Student: How does an antibody grip a surface crowded with lysines and arginines, with an aspartate and some aromatic rings among them? That is the problem at this site on the ribonuclease P protein component from Bacillota.

The target sequence is: MNKDQTLRNNKEFRYVYDKGKSFANKYIVMFFIKNELGFNRVGFSTTKKLGNSVVRNKFKRRMKESYRLNKDKFKQGYDIVFLSRPSAKDIDYKSIESAILHLGKISKLLIKG

The starting antibody Fv is: VH: QVQLQESGPGLVKPSETLSLTCTVSGFSIDYKSWHWVRQAPGKGLEWLGVIRPDGLTHYNTPFTSRLTISVDTSKNQFSLKLSSVTAADTAVYYCARLNTNYPVHWGQGTLVTVSS VL: EIVLTQSPDFQSVTPKEKVTITCRASQSVKKDLHWYQQKPDQSPKLLIKHASTLVSGIPSRFSGSGSGTDFTLTINSLEAEDAATYYCQQDDGSLYTFGQGTKLEIK

The predicted pose of the binder on its target:
């Protein structure tokens, strides 16, 4: 993903948390708010209860890769944050991808024919 | 339905730490931001701070050195600690969810009196 | 830091009259300005969100207007139950401030 398609600083994350809508499943929480850019910007965060920095960074990379491979399924024009929940501690990549797609579906952010 | 309830001591001695807990029912606290607001008797509303889903906090400037907001997701609670209190900290303390994309919810408020 | 200044601080009003309360922000808050009502010994109640959007369940005699720095809460045809203190509140930029309040009393 391009640098412009990524939420990067604490101010951008705080805005989405404070003013966005949120949806959750067992493993991941998704926050989102409409932007005026015409494209999505996506951020990834983990709770410290997920594990040490190695575990948390690996989980972030897997969420990022899952979104990147599926981004064409998402509606555009939103700032989005995906946040891991503690129960996601030991789930595999397939479960992470399923959780992200499920959040897109229940939030109505997936493009659907 | 979402409910918020403040709990903690109603009387705190000067120079000690005021400690309150907000218990949230009907909603999981780990995907919303949660606020503390207070109101001194006969005075206006004063925002104290917020804790966000990722655990980051932001405090109103006058309180940055004395205020700690924390969360316990296993108990679905978030808490306030205000150190070195004086009579000026006597107020009704409210916990709240203030995101306007959802129904705004306030606790009932709890009066904390700072007195010898 | 954004300061919200309300006018008037206090107003004594007659039922069925139109009441206007203003809120001025020290810098633009766009439309991120909300209005609360608080009755004695009660928690604040949200009336108007995003400057002009009436919250579900709030009587239509309440309305809000404005953007940027100047905002107005209007009560058309005041009722006795509207005696309360009114606060504006902003949340632009993830900071939260309240105005000092406007107390309305019934004559």
């Amino acid at each position: 993903m391009n640098k412009d398609q990524t939420l990067r600083n604490n101010k951008e994350f705080r805005y989405v948390y404070d003013k966005g809508k949120s949806f959750a499943n067992k493993y991941i929480v998704m926050f989102f708010i409409k932007n005026e850019l015409g494209f999505n910007r996506v951020g990834f965060s983990t709770t410290k209860k997920l594990g040490n920095s190695v575990v948390r960074n690996k989980f972030k990379r897997r969420m990022k890769e899952s979104y990147r491979l599926n981004k064409d399924k998402f509606k555009q024009g939103y700032d989005i944050v995906f946040l891991s929940r503690p129960s996601a501690k030991d789930i595999d990549y397939k479960s992470i991808e399923s959780a992200i797609l499920h959040l897109g579906k229940i939030s109505k952010l997936l493009i659907k024919g | 339905q979402v409910q918020l309830q403040e709990s903690g001591p109603g009387l705190v001695k000067p120079s000690e730490t005021l400690s309150l807990t907000c218990t949230v029912s009907g909603f999981s606290i780990d995907y919303k931001s949660w606020h503390w607001v207070r109101q001194a008797p006969g005075k206006g509303l004063e925002w104290l701070g917020v804790i966000r889903p990722d655990g980051l906090t932001h405090y109103n400037t006058p309180f940055t050195s004395r205020l700690t907001i924390s969360v316990d997701t296993s108990k679905n609670q978030f808490s306030l600690k205000l150190s070195s209190v004086t009579a000026a900290d006597t107020a009704v303390y409210y916990c709240a969810r203030l995101n306007t994309n959802y129904p705004v919810h306030w606790g009932q408020g709890t009066l904390v009196t700072v007195s010898s | 830091e954004i300061v919200l200044t309300q006018s008037p601080d206090f107003q004594s009003v007659t039922p069925k009259e139109k009441v206007t309360i203003t809120c001025r922000a020290s810098q633009s808050v766009k439309k991120d300005l909300h209005w609360y009502q608080q009755k004695p010994d009660q928690s604040p109640k949200l009336l108007i969100k995003h400057a002009s959007t009436l919250v579900s369940g709030i009587p239509s005699r309440f309305s809000g207007s404005g953007s940027g720095t100047d905002f107005t809460l209007t009560i058309n045809s005041l009722e006795a139950e509207d005696a309360a203190t009114y606060y504006c509140q902003q949340d632009d930029g993830s900071l939260y401030t309240f105005g000092q309040g406007t107390k309305l009393e019934i004559k």

Tutor: The structures and binding outcomes here are all predictions, with no measurements behind them. Numbering is sequential along each chain. Binder residues carry HC or LC, for heavy or light chain, and unprefixed residues are the target's. Each round makes one swap in the running best and is compared with it.

Student: Round one is HC p.Pro53Met, in CDR-H2. The proline rests against Tyr17 and Phe31. What happens?

Tutor: The swap is predicted to diminish binding sharply, so proline stays. No reliable bound arrangement emerges, leaving no new contacts to read. A long, flexible chain may fit those aromatic rings less well than a compact one.

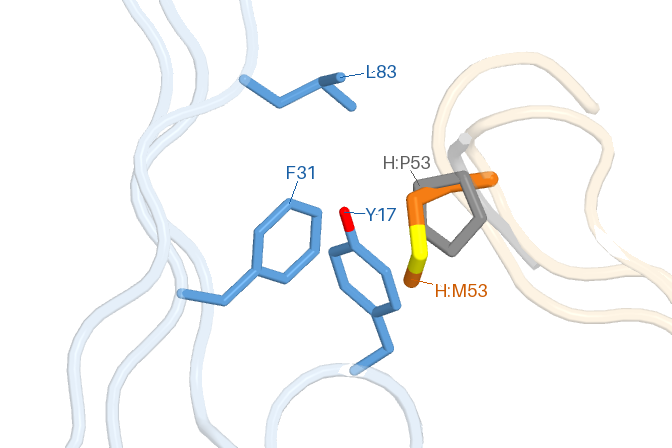
HC p.Pro53Met, with the old side chain gray, the new one orange and target Tyr17, Phe31 and Leu83 blue. In every panel, a dashed line is a polar contact in that particular model; a bond that most other predictions lack is treated as absent in the text.

Student: What about HC p.Ser28Leu in CDR-H1, where serine only grazes Arg85?

Tutor: Predicted binding is about unchanged, and the swap is not kept. Leucine also just brushes Arg85, which suggests a peripheral position.

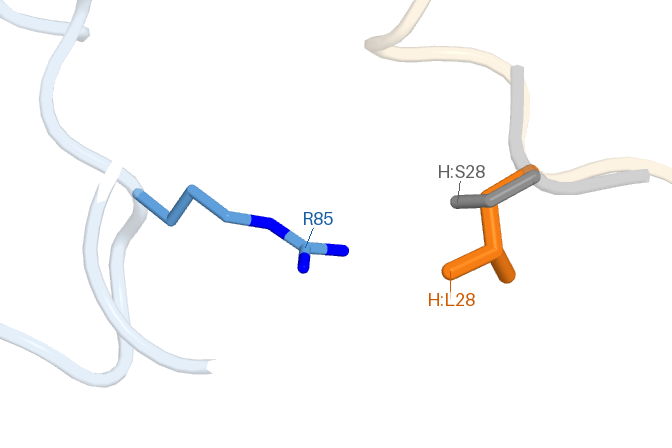
HC p.Ser28Leu beside target Arg85.

Student: And HC p.Pro53Ser, back at the proline against Tyr17 and Phe31?

Tutor: It scores far below the running best and is dropped. Again the complex cannot be placed with confidence. Since small and large replacements both suffer, proline probably supplies something specific: a nonpolar ring that also restrains the loop's backbone.

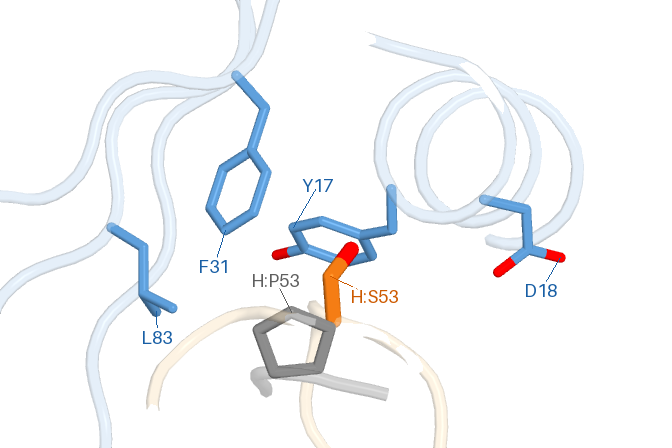
HC p.Pro53Ser laid onto the earlier design's pose, with target Tyr17, Asp18, Phe31 and Leu83.

Student: Round four is HC p.Tyr102Glu, in CDR-H3. The tyrosine lies against Lys21 and hydrogen-bonds to the Ser22 backbone.

Tutor: This variant is predicted to bind far more tightly and becomes the running best. Glutamate keeps the backbone bond in this model but gives up the Lys21 packing, so the contacts don't explain the gain. A negative charge may suit the lysine-rich surroundings, though it forms no salt bridge.

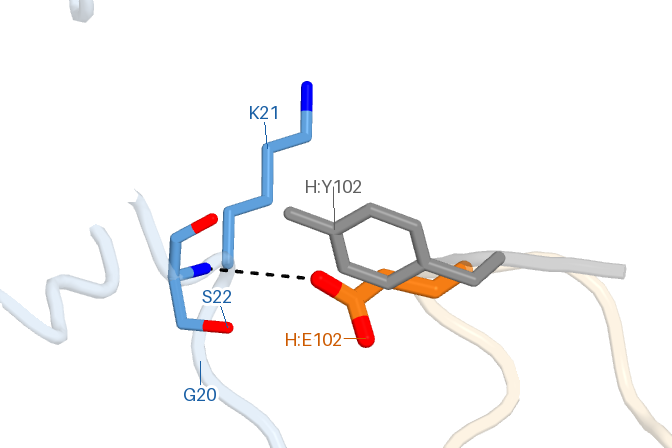
HC p.Tyr102Glu with target Gly20, Lys21 and Ser22.

Student: What of HC p.His58Asp? That CDR-H2 histidine has no lasting contact with the target.

Tutor: It is predicted to boost binding and is carried forward. Aspartate settles against Arg14 in a salt bridge, the likely source of the gain. Nearby, HC Ser33 gains a hydrogen bond to the Tyr17 backbone, and HC Asp54 also bonds to Tyr17.

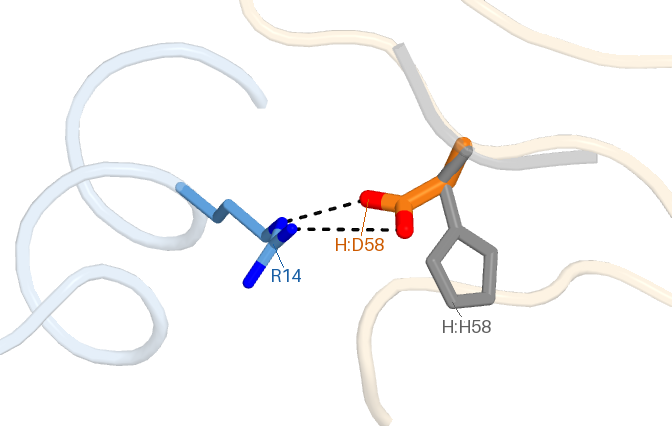
HC p.His58Asp beside target Arg14.

Student: Round six is LC p.Ser94Leu, in CDR-L3. In the running best, this serine only skims Arg14.

Tutor: The two score about level, so serine stays. Leucine reaches Lys11 and Arg14, and HC Leu56 also meets Arg14. Perhaps packing against such flexible, charged side chains is worth little.

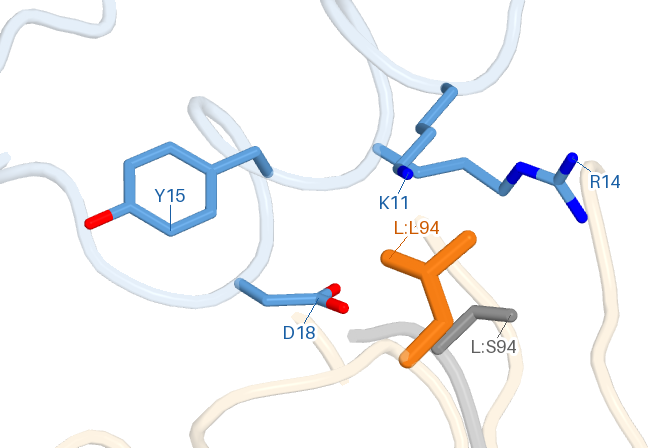
LC p.Ser94Leu with target Lys11, Arg14, Tyr15 and Asp18.

Student: How about HC p.Arg52Lys, in CDR-H2? The arginine lies against Arg14, Tyr17 and Asp18, forming a salt bridge with Asp18 while close to Arg14's like charge.

Tutor: The variant is predicted to bind far more weakly and is set aside. Lysine keeps the salt bridge and the like-charge neighbour but loses the packing. HC Ser33 and HC Asp54 lose their hydrogen bonds to this helix, although HC Glu102 gains contact with Lys21 and Ser22. Charge alone seems insufficient; arginine's flat guanidinium group probably organizes the patch.

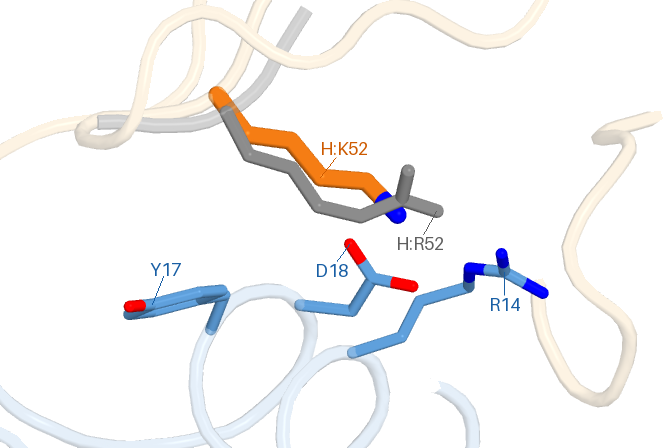
HC p.Arg52Lys with target Arg14, Tyr17 and Asp18.

Student: Round eight is LC p.Asp91Arg. This CDR-L3 aspartate holds Lys19 through packing, a salt bridge and a backbone hydrogen bond.

Tutor: Predicted binding hardly moves, and aspartate remains. Arginine loses the salt bridge, keeps the packing and backbone bond, and adds a hydrogen bond to the Asp18 backbone. Elsewhere, HC Glu102 gains contacts while HC Ser33 loses its Tyr17 bond. The changes may offset one another.

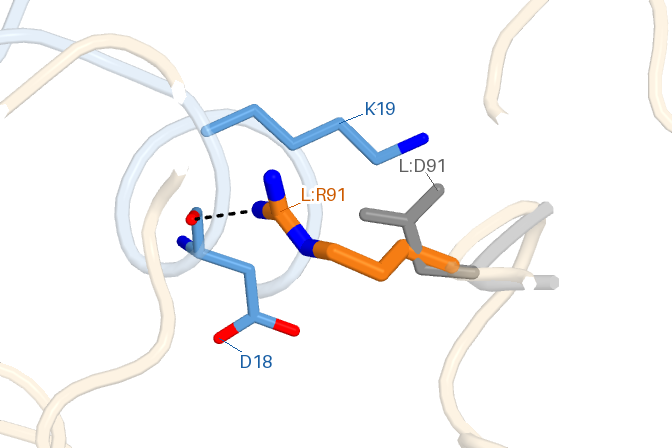
LC p.Asp91Arg with target Asp18 and Lys19.

Student: And HC p.Arg52Met, replacing the arginine that bridges to Asp18 and leans on Arg14 and Tyr17?

Tutor: That scores far below the running best, so arginine stays. Methionine still lies against Arg14 and Tyr17 but cannot pair with Asp18. Hydrogen bonds from HC Tyr31 to Ser22 and HC Ser33 to Tyr17 vanish, while others form to Tyr15, Asp18 and Ser45. Packing without the charge appears insufficient too.

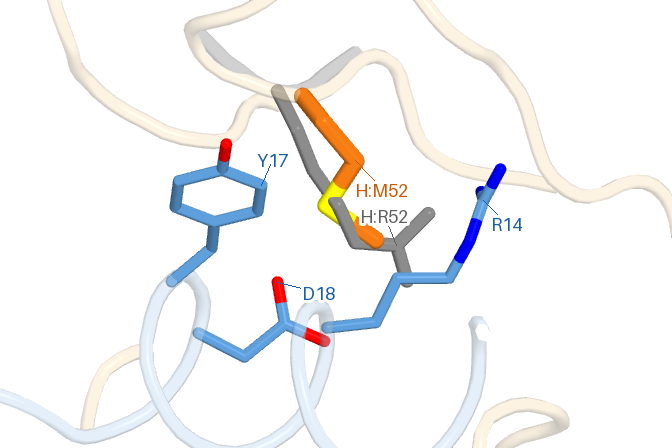
HC p.Arg52Met with target Arg14, Tyr17 and Asp18.

Student: Round ten is LC p.Asp32Tyr, in CDR-L1, where aspartate forms a salt bridge with Lys19.

Tutor: It is predicted to bind about as tightly and is not adopted. Tyrosine rests on Lys19 and hydrogen-bonds to Tyr15, while LC Asp91 loses its packing against Lys19. It looks like an even trade.

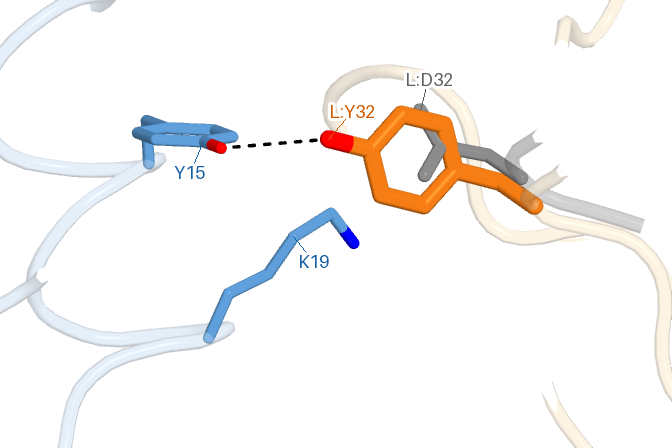
LC p.Asp32Tyr with target Tyr15 and Lys19.

Student: What does HC p.Tyr31Met do? This CDR-H1 tyrosine makes a backbone hydrogen bond to Ser22 and touches the target's Ala24, Val29 and Phe31.

Tutor: It scores above the running best and takes its place. Methionine keeps the backbone bond and lies along Ser22, Phe23 and Ala24 instead, while HC Ser33 gains packing against Asp18. A flexible nonpolar chain may follow this strand better than a rigid ring.

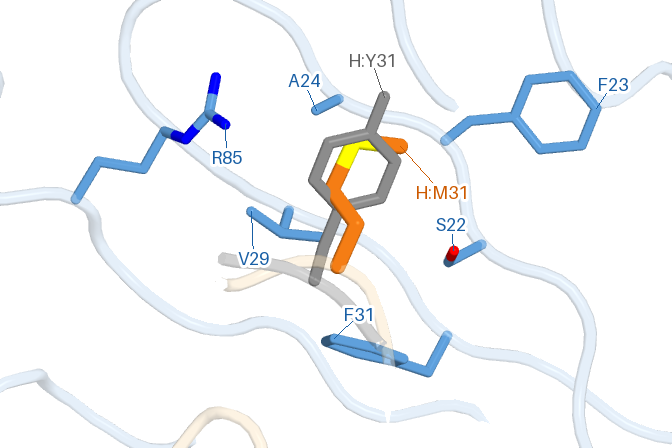
HC p.Tyr31Met with target Ser22, Phe23, Ala24, Val29, Phe31 and Arg85.

Student: Round twelve is LC p.Tyr96Leu. That CDR-L3 tyrosine has only glancing contact with Asp18 and Lys19.

Tutor: The prediction is much the same, and tyrosine stays. Leucine makes no persistent contact, though HC Leu56 picks up Arg14. The ring apparently contributes little.

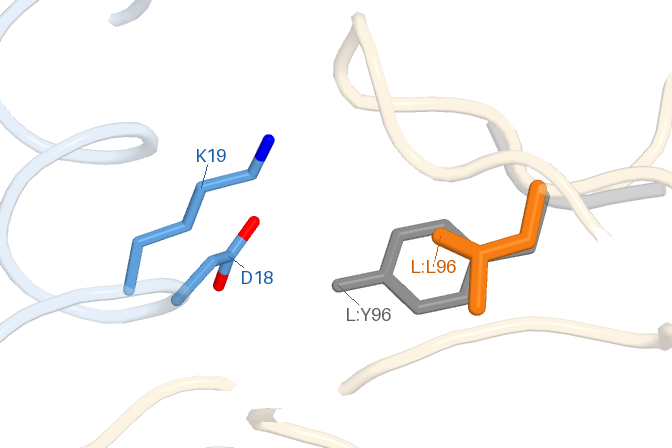
LC p.Tyr96Leu with target Asp18 and Lys19.

Student: What about HC p.Arg52Gln, at the arginine set against Arg14 and Tyr17 and paired with Asp18?

Tutor: It is predicted to diminish binding greatly and is discarded. Glutamine touches Arg14 and Tyr17 without the salt bridge, and the binder shifts, moving HC Met31 from Ser22 and Phe23 to Leu83 and Arg85. Together with lysine and methionine, this suggests the position needs both arginine's charge and its shape.

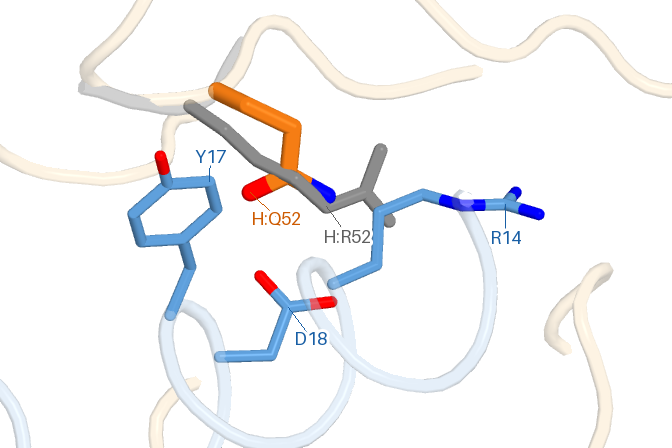
HC p.Arg52Gln with target Arg14, Tyr17 and Asp18.

Student: Round fourteen is HC p.Asp58Glu. The aspartate sits against Arg14 in a salt bridge.

Tutor: It scores on a par with the running best, which keeps aspartate. Glutamate retains the bridge without the packing; LC Ser94 now meets Arg14, and HC Ser33 and HC Asp54 lose their Tyr17 bonds. The negative charge therefore seems to matter most.

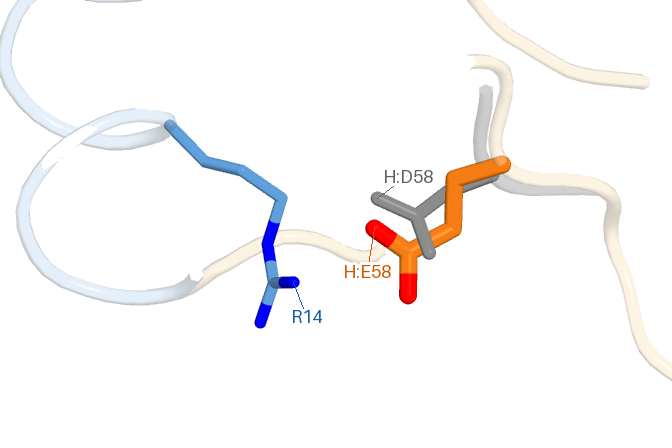
HC p.Asp58Glu beside target Arg14.

Student: And HC p.Thr57Lys, where the CDR-H2 threonine scarcely reaches Arg14?

Tutor: Predicted binding holds steady, and threonine stays. Lysine hardly reaches Arg14 either, so its charge probably lies too far away to matter.

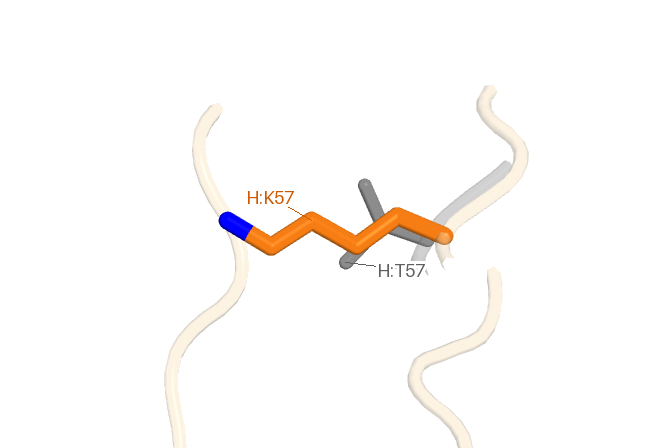
HC p.Thr57Lys, with no target residue near enough to be drawn.

Student: Which design comes out best overall?

Tutor: The one combining HC p.Tyr102Glu, HC p.His58Asp and HC p.Tyr31Met. It is predicted to bind far more tightly than the start, with a confidently modelled interface.

Its sequence is: VH: QVQLQESGPGLVKPSETLSLTCTVSGFSIDMKSWHWVRQAPGKGLEWLGVIRPDGLTDYNTPFTSRLTISVDTSKNQFSLKLSSVTAADTAVYYCARLNTNEPVHWGQGTLVTVSS VL: EIVLTQSPDFQSVTPKEKVTITCRASQSVKKDLHWYQQKPDQSPKLLIKHASTLVSGIPSRFSGSGSGTDFTLTINSLEAEDAATYYCQQDDGSLYTFGQGTKLEIK

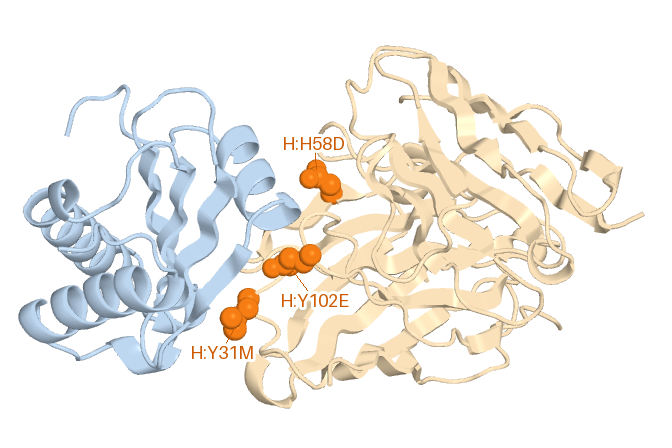
The whole final complex, with the target pale blue, the binder pale orange and side chains that differ from the start as orange spheres.

Student: So what does this target want from a binder?

Tutor: The predictions favor HC Arg52 for pairing with Asp18 while packing along the helix, and HC Pro53 against Tyr17 and Phe31. They also favor an acid at HC 58 facing Arg14, glutamate over tyrosine at HC 102 near Lys21, and flexible, nonpolar methionine at HC 31 along the strand.

Around these, HC Ser33, HC Asp54, HC Asn99 and HC Asn101 hydrogen-bond to the stretch from Tyr17 to Gly20, and HC Asp30 pairs with Arg85, though no swap tests them. The light-chain swaps and those at HC 28 and HC 57 make little predicted difference. What the predictions argue against is replacing HC Pro53 or HC Arg52, even with a change as mild as arginine to lysine.